A phenylalanine sits on a helix of the bacterial addiction module toxin RelE, in a hydrophobic patch with basic residues on one side and acidic residues on the other. This surface is the target of a helical minibinder of 94 residues.

Target sequence: MARYTIKYTSQFRKQLKTVKKRGKRFDKLEMVIDLLANDSLLPEEYRDHALTGNWVNHKECHIEPDWLLIYYKQDDVLVLTLVATGTHSDLF

Starting binder: SRLDEAIDRLEDLAKDSDAEVAFFALRAARLLRRAAREGDLRRFAHDLRQLLEEHREIEPSSPALRKVAAPLDVIIAEALGDPELGRYVRRALQ

Computed backbone of the complex, before any changes:
């Protein structure tokens, strides 16, 4: 089973604090990150998809309908980078 | 069980107001649940070391991480009866 090394940006760490203050449950976020790190398929409800424009080469999935995770993977070195999290308004 | 108690303590830490403490505790709890289910301590030790290194590489001097390290180290060492893992966790988070 593939296991990606997780890295995360200063932006992600800052936004993690914001979503925590909003009372969001981190167990949902942690579960999605574990699936991604193990290269498991995300259930369709998470709407995992590629982004374009300023977010080219990034992917987005929905922890909840208005709680997003933006990330990218580097398969050659097995790195999963967590870039941003928050509402659509926070991120776009 | 002792592992269930350790997982519960980590999930209590996940209720902490500090987001980094909460996030790290939940990830550690998942690893302990996997260890309890599979009974594979060597795999658990590997996964835990990887988790600690991931956090240190991104923010190695984080005061929030250091505040979690000693309680987590004690919890894991007691739950698994593996003082070598506990000492390794303490050193890795210094």
């Amino acid at each position: 089973m593939a296991r990606y090394t997780i890295k995360y940006t200063s932006q992600f760490r800052k936004q993690l604090k914001t979503v925590k203050k909003r009372g969001k449950r981190f167990d949902k976020l942690e579960m999605v990150i574990d699936l991604l790190a193990n290269d498991s398929l995300l259930p369709e409800e998470y709407r995992d998809h590629a982004l374009t424009g300023n977010w080219v080469n990034h992917k987005e999935c929905h922890i909840e309908p208005d709680w997003l995770l933006i990330y990218y993977k580097q398969d050659d070195v097995l790195v999963l980078t967590l870039v941003a999290t928050g509402t659509h308004s926070d991120l776009f | 069980s002792r592992l269930d108690e350790a997982i519960d303590r980590l999930e209590d830490l996940a209720k902490d107001s500090d987001a980094e403490v909460a996030f790290f505790a939940l990830r550690a709890a998942r690893l302990l649940r996997r260890a309890a289910r599979e009974g594979d301590l060597r795999r658990f030790a590997h996964d835990l070391r990887q988790l600690l290194e991931e956090h240190r590489e991104i923010e190695p001097s984080s005061p929030a991480l250091r505040k979690v390290a000693a309680p987590l180290d004690v919890i894991i060492a007691e739950a698994l009866g593996d003082p070598e893992l506990g000492r390794y966790v303490r050193r890795a988070l210094q």

Every structure and binding outcome here is computed rather than measured.

The binder's second helix lays Ala19, Phe23 and Leu26 against that phenylalanine, target Phe26. Binder Glu20 pairs with target Arg13 on the basic side, and binder Arg30 and Arg34 meet the acidic side. The third helix lies along the target strand bearing Tyr8. Each round makes replacements in the template, meaning the best design so far.

## Round 1: position 27

Binder arginine 27, which rests against target Glu30 and near target Arg3, changes to glutamate. Due to this replacement, the predicted interaction is undermined. The new carboxylate lies close to that of Glu30, so repulsion is the likely cause, and binder Arg34 also loses its salt bridge to target Asp34.

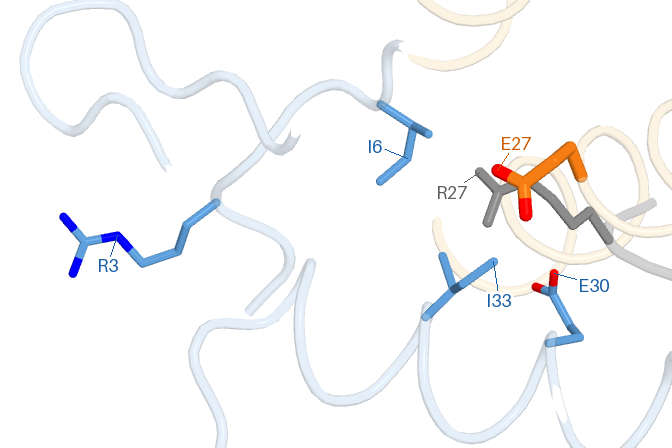
Arginine 27 (gray) to glutamate (orange), with target Arg3, Ile6, Glu30 and Ile33 in blue. The close-ups each come from a single predicted structure, whose polar contacts are dashed; the text goes by what most predictions agree on, which may be fewer bonds.

## Round 2: positions 23 and 54

The replacements are phenylalanine 23 to valine and glutamate 54 to phenylalanine. Phe23 nestles among target Leu16, Phe26, Leu29 and Ile33, while Glu54 meets target Thr5 and Ile6. Carrying both, the modelled complex appears far less stable than the template. No reliable binding arrangement emerges. Valine may underfill the hydrophobic patch, though either change could be responsible.

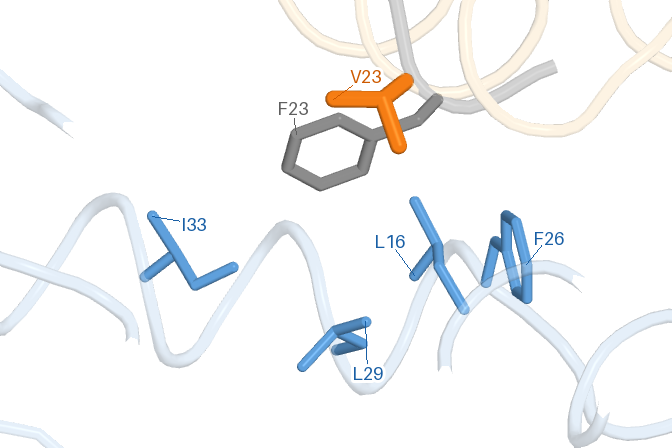
Phenylalanine 23 to valine, overlaid on the template pose with target Leu16, Phe26, Leu29 and Ile33.

## Round 3: positions 15 and 58

Lysine 15, a first-helix residue grazing target Lys20, changes to glutamate, and isoleucine 58, against target Lys7, Tyr8 and Arg13, changes to methionine. Under this variant, interaction is predicted to be favoured, and both replacements enter the template.

Binder Glu15 forms a salt bridge with target Arg25 and a backbone hydrogen bond to Lys20, while Met58 keeps Lys7 and Tyr8. An acid plausibly suits this basic edge, but neither replacement is tested alone.

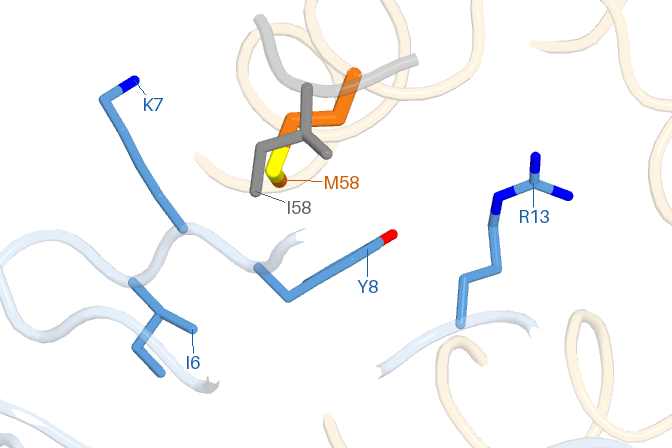
Isoleucine 58 to methionine, with target Lys7, Tyr8 and Arg13.

## Round 4: positions 23 and 27

Phenylalanine 23, now contacting target Tyr8, Leu16 and Ile33, changes to tyrosine, and arginine 27, against target Ile6 and Glu30, changes to glutamate. If both are introduced, binding is expected to weaken sharply. The binder cannot be placed with confidence. A hydroxyl in the hydrophobic patch may compound the repulsion suspected in round 1.

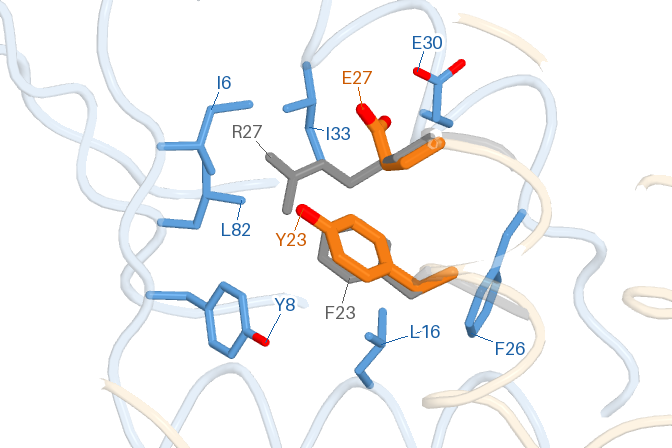
Phenylalanine 23 to tyrosine and arginine 27 to glutamate, overlaid on the template pose with target Tyr8, Leu16, Glu30 and Ile33.

## Round 5: positions 23 and 30

Phenylalanine 23 to methionine, in the hydrophobic patch, accompanies arginine 30 to alanine. That arginine touches target Met31 and pairs with target Glu30 and Asp34. The combination seems to diminish predicted affinity. Methionine still reaches much of the patch, but alanine only brushes Glu30. Losing the salt bridges, the aromatic ring or both could account for this.

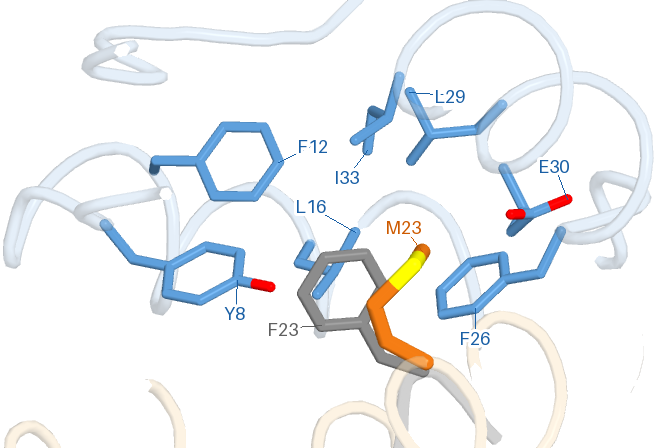
Phenylalanine 23 to methionine, with target Leu16, Phe26, Leu29 and Ile33.

## Round 6: position 30

Arginine 30, the partner of target Glu30 and Asp34, changes to lysine. With this replacement, the modelled binder holds the target much less firmly. Lysine keeps the Glu30 salt bridge but loses the one to Asp34, suggesting that arginine's broad guanidinium group spans neighbouring acids better. The contacts do not explain why the penalty exceeds that of round 5.

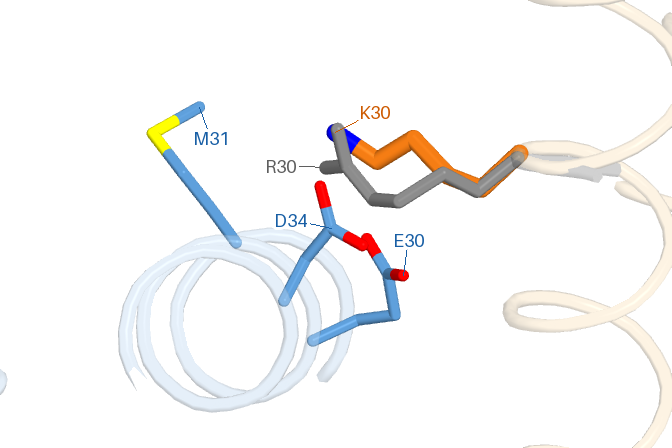
Arginine 30 to lysine, with target Glu30, Met31 and Asp34.

## Round 7: position 17

Serine 17, in the loop before the second helix and just reaching target Lys20, changes to proline. Due to this replacement, the computed interaction is reinforced, and Pro17 joins the template. Its own contact remains marginal, but binder Asp16 regains a backbone hydrogen bond to Lys20, and binder Phe23 again meets target Phe26 and Leu29. Proline may stiffen the loop in a shape that seats the helix well.

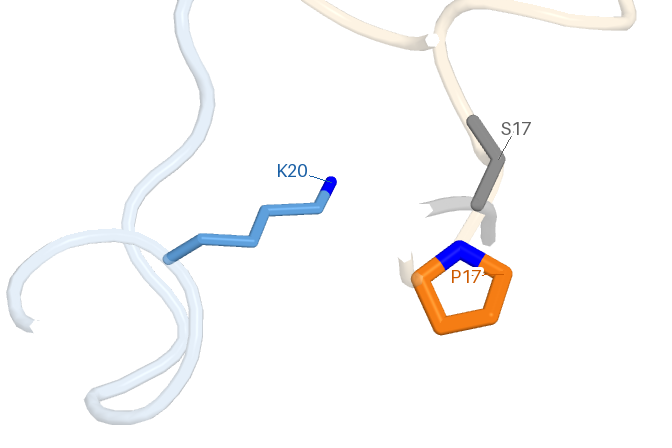
Serine 17 to proline, with target Lys20.

## Round 8: positions 23 and 27

Phenylalanine 23, at the centre of the patch, changes to proline, and arginine 27, now paired with target Glu30 and Asp34, changes to aspartate. Carrying these, the predicted complex appears far less stable than the template. No dependable pose results. Proline probably distorts the helix and aspartate probably repels the target's acids, but their effects cannot be separated.

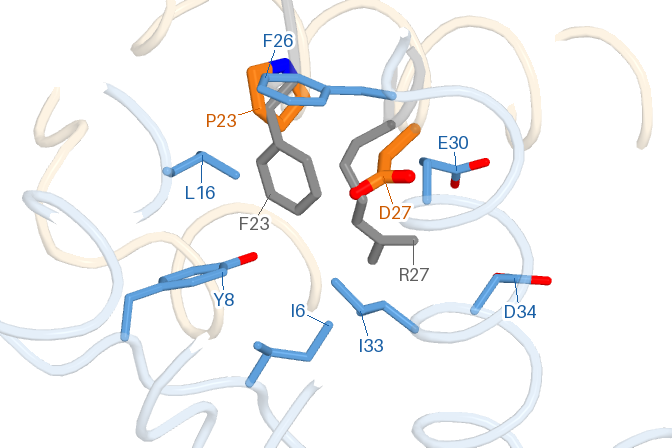
Phenylalanine 23 to proline and arginine 27 to aspartate, overlaid on the template pose with target Leu16, Phe26, Glu30 and Asp34.

## Round 9: position 26

Binder leucine 26, lying against target Phe26 and Glu30, changes to alanine. Under this variant, interaction is predicted to be disfavoured. Alanine still touches the target ring but falls short of Glu30, so it probably covers too little of the target helix.

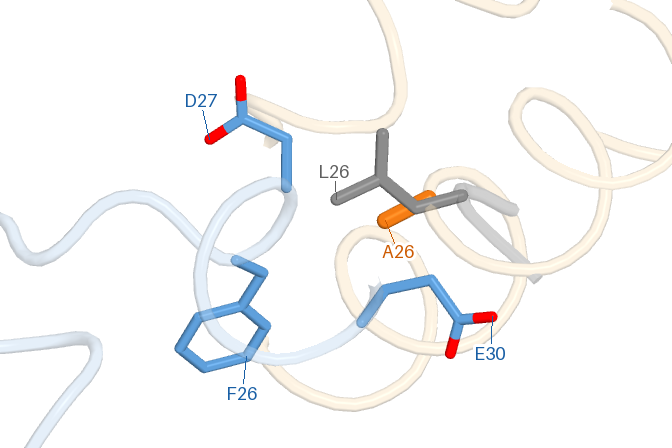
Leucine 26 to alanine, with target Phe26, Asp27 and Glu30.

## Round 10: positions 31 and 54

Leucine 31, skimming target Asp34, changes to arginine, and glutamate 54, hydrogen-bonded to target Tyr8, changes to leucine. If both are introduced, binding is expected to improve, so both are carried forward.

Leu54 leans on Tyr8, whereas Arg31 finds no lasting partner. Binder Phe23 also gains target Phe12, and binder Arg30 bonds to the backbone of target Asp27. Nonpolar contact with the tyrosine may help, although an indirect effect of Arg31 remains possible.

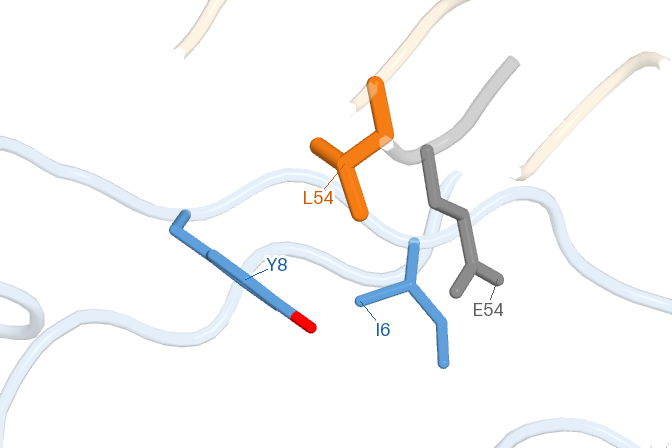
Glutamate 54 to leucine, with target Ile6 and Tyr8.

## Round 11: positions 23 and 30

Phenylalanine 23, surrounded by the hydrophobic patch, changes to tyrosine, and arginine 30, now paired with target Asp27 and Glu30, changes to leucine. With these replacements, the binder is predicted to hold the target far less firmly. It adopts a different pose, with Tyr23 only grazing target Asp27 and Met31, and Leu30 making no persistent contact. Disturbing two anchors together probably dislodges the helix.

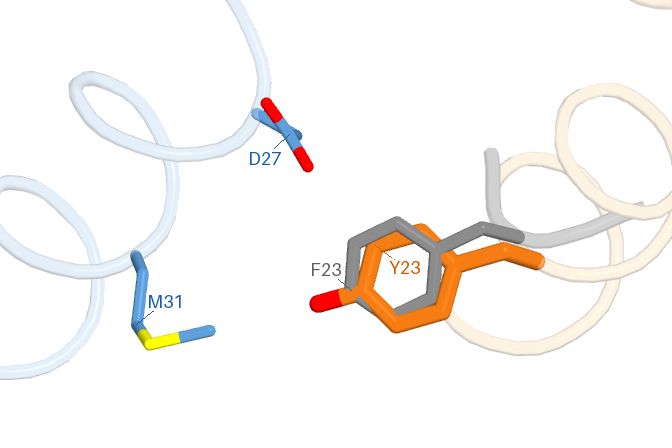
Phenylalanine 23 to tyrosine, with the template binder overlaid on the new pose beside target Asp27 and Met31.

## Round 12: position 26

Binder leucine 26, still against target Phe26 and Glu30, changes to phenylalanine. This seems to diminish computed affinity. The ring adds contact with target Asp27, but binder Ala19 loses target Phe26 and binder Glu15 loses its salt bridge to target Arg25. The extra bulk may shift the helix. Together with round 9, this suggests that an intermediate size fits best.

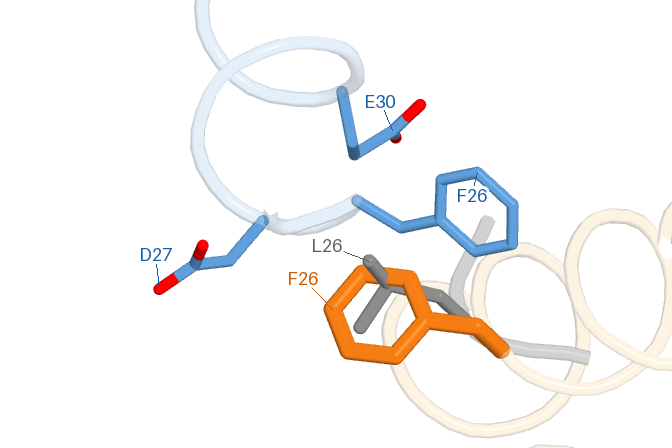
Leucine 26 to phenylalanine, with target Phe26, Asp27 and Glu30.

## Round 13: position 19

Alanine 19, early in the second helix and tucked against target Lys17, Lys20 and Phe26, changes to proline. Due to this replacement, the modelled interaction is severely undermined. Proline keeps the same neighbours, yet binder Glu15 and Asp16 lose their bonds to target Arg25 and Lys20, respectively. Its ring may displace the preceding loop in this tight spot.

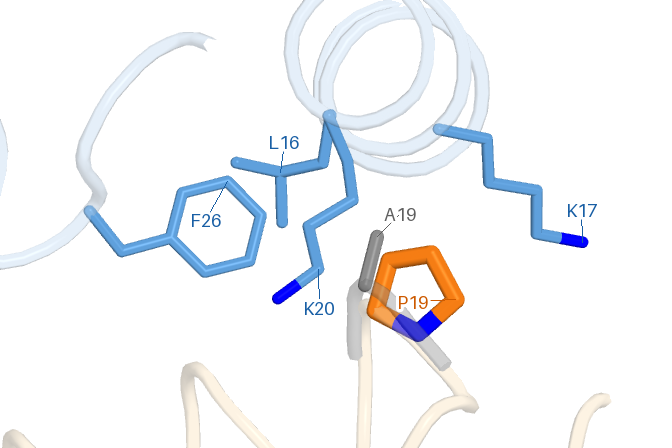
Alanine 19 to proline, with target Leu16, Lys17, Lys20 and Phe26.

## Round 14: position 27

Arginine 27, salt-bridged to target Glu30, changes to asparagine. Carrying it, the predicted complex appears about as stable as the template, which is retained. Asparagine hydrogen-bonds to Glu30, and binder Arg34 picks up a salt bridge to the same acid. A positive charge at binder position 27 therefore looks dispensable.

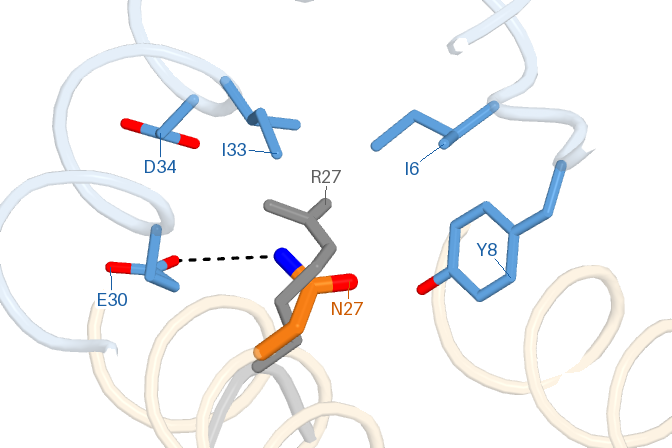
Arginine 27 to asparagine, with target Glu30, Ile33 and Asp34.

## Round 15: position 57

Glutamate 57, on the third helix and scarcely reaching target Lys7, changes to aspartate. Under this variant, interaction is predicted to be essentially unaffected, and the template stands. The shorter acid makes the same glancing contact, so this position probably contributes little.

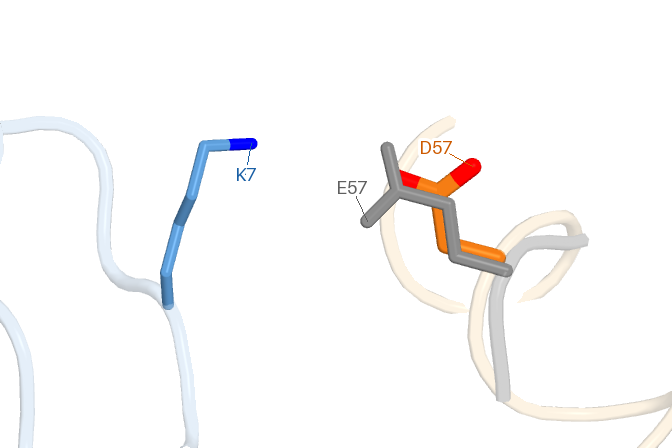
Glutamate 57 to aspartate, with target Lys7.

## Round 16: positions 42 and 54

On the third helix, arginine 42, which has no regular target partner, changes to glutamate, and leucine 54, against target Tyr8, changes to valine. If both are introduced, binding is expected to stay about the same, and neither is kept. Glu42 also lacks a partner, and valine only brushes Tyr8. Close packing at position 54 may thus be unnecessary, which cautions against crediting it for round 10.

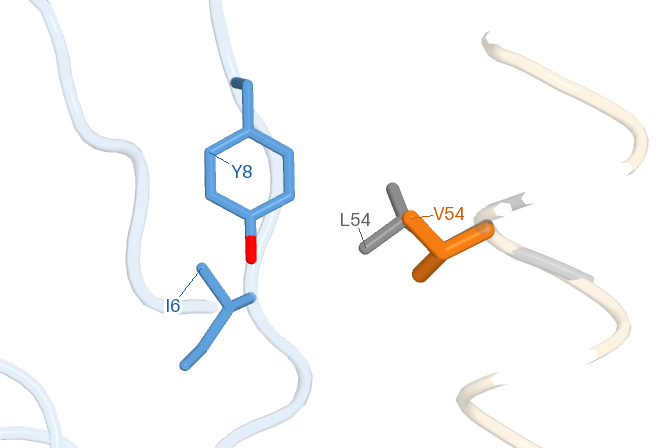
Leucine 54 to valine, with target Ile6 and Tyr8.

## Round 17: position 23

Phenylalanine 23 to tyrosine is now tested alone. The original ring contacts target Tyr8, Phe12, Leu16, Phe26, Leu29 and Ile33. The replacement seems to diminish predicted affinity. Tyrosine gains target Glu30 but loses Tyr8, Phe12 and Leu29, probably because its hydroxyl is costly to bury and keeps the ring from settling as deeply.

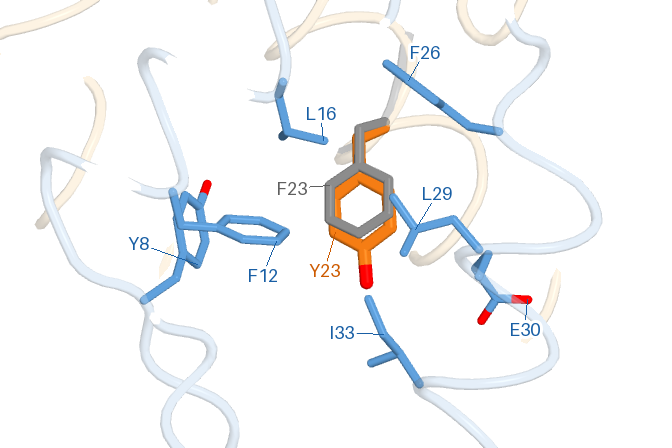
Phenylalanine 23 to tyrosine, with target Tyr8, Phe12, Leu16, Phe26, Leu29 and Ile33.

## Round 18: position 27

Arginine 27, paired with target Glu30, changes to phenylalanine. With this replacement, the modelled binder holds the target about as firmly, and the template keeps arginine. The ring lies against target Ile6 and Glu30, and binder Arg34 again pairs with Glu30, perhaps compensating as in round 14.

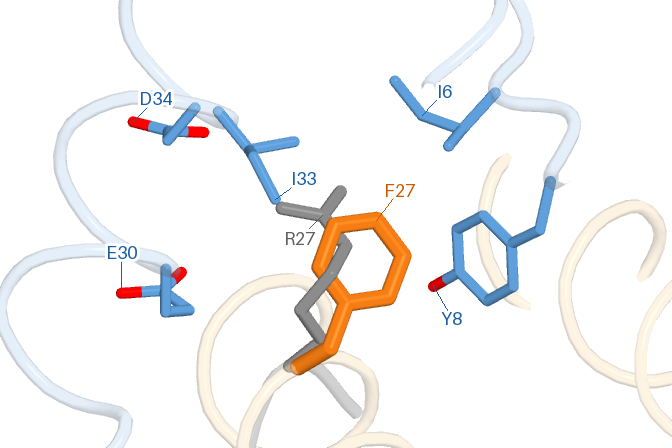
Arginine 27 to phenylalanine, with target Ile6, Glu30 and Asp34.

## Round 19: positions 19 and 27

Alanine 19, beside target Lys17, Lys20 and Phe26, changes to methionine, and arginine 27, beside target Glu30, changes to glutamate. Due to these replacements, the predicted interaction is greatly undermined. No trustworthy placement is found. Glutamate is already unfavourable alone in round 1, and methionine may add crowding.

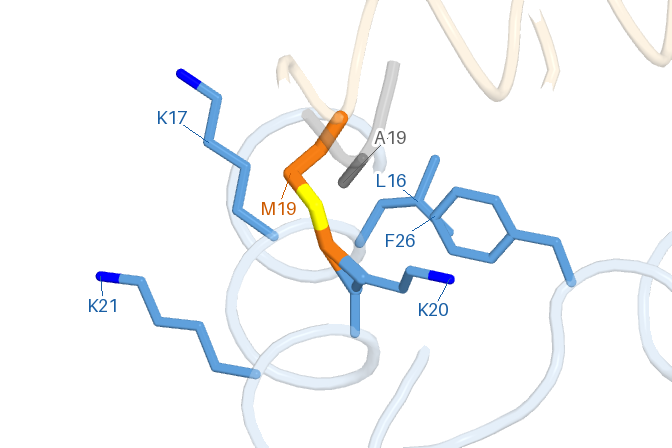
Alanine 19 to methionine, overlaid on the template pose with target Lys17, Lys20 and Phe26.

## The resulting design

The best design is the template from round 10, predicted to bind far better than the start. It carries lysine 15 to glutamate, serine 17 to proline, leucine 31 to arginine, glutamate 54 to leucine and isoleucine 58 to methionine.

Final binder: SRLDEAIDRLEDLAEDPDAEVAFFALRAARRLRRAAREGDLRRFAHDLRQLLELHREMEPSSPALRKVAAPLDVIIAEALGDPELGRYVRRALQ

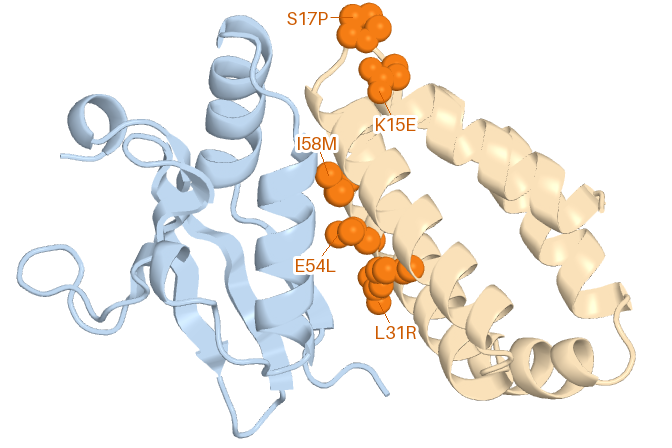
The final complex, with the target pale blue, the binder pale orange and side chains that differ from the start as orange spheres.

## What the target wants

The predictions favour an interface carried by the binder's second helix. Position 23 prefers phenylalanine to fill the hydrophobic patch, where even an added hydroxyl is costly. Position 26 prefers leucine over a smaller or bulkier side chain, and position 19 does best with a small alanine. Position 30 calls for arginine against target Asp27 and Glu30, with lysine a poor substitute.

Around this core, the favoured design matches the target's charges, with binder Glu15 and Glu20 facing target Arg25 and Arg13, and binder Arg34 facing target Asp34. Binder Leu54 and Met58 cover target Tyr8, although their individual benefits, like that of Glu15, are unproven. Proline is favoured in the loop at position 17 but should be avoided in the helix at position 19. Binder position 27 accepts basic, neutral polar or aromatic side chains, but the predictions argue against an acid there, next to target Glu30.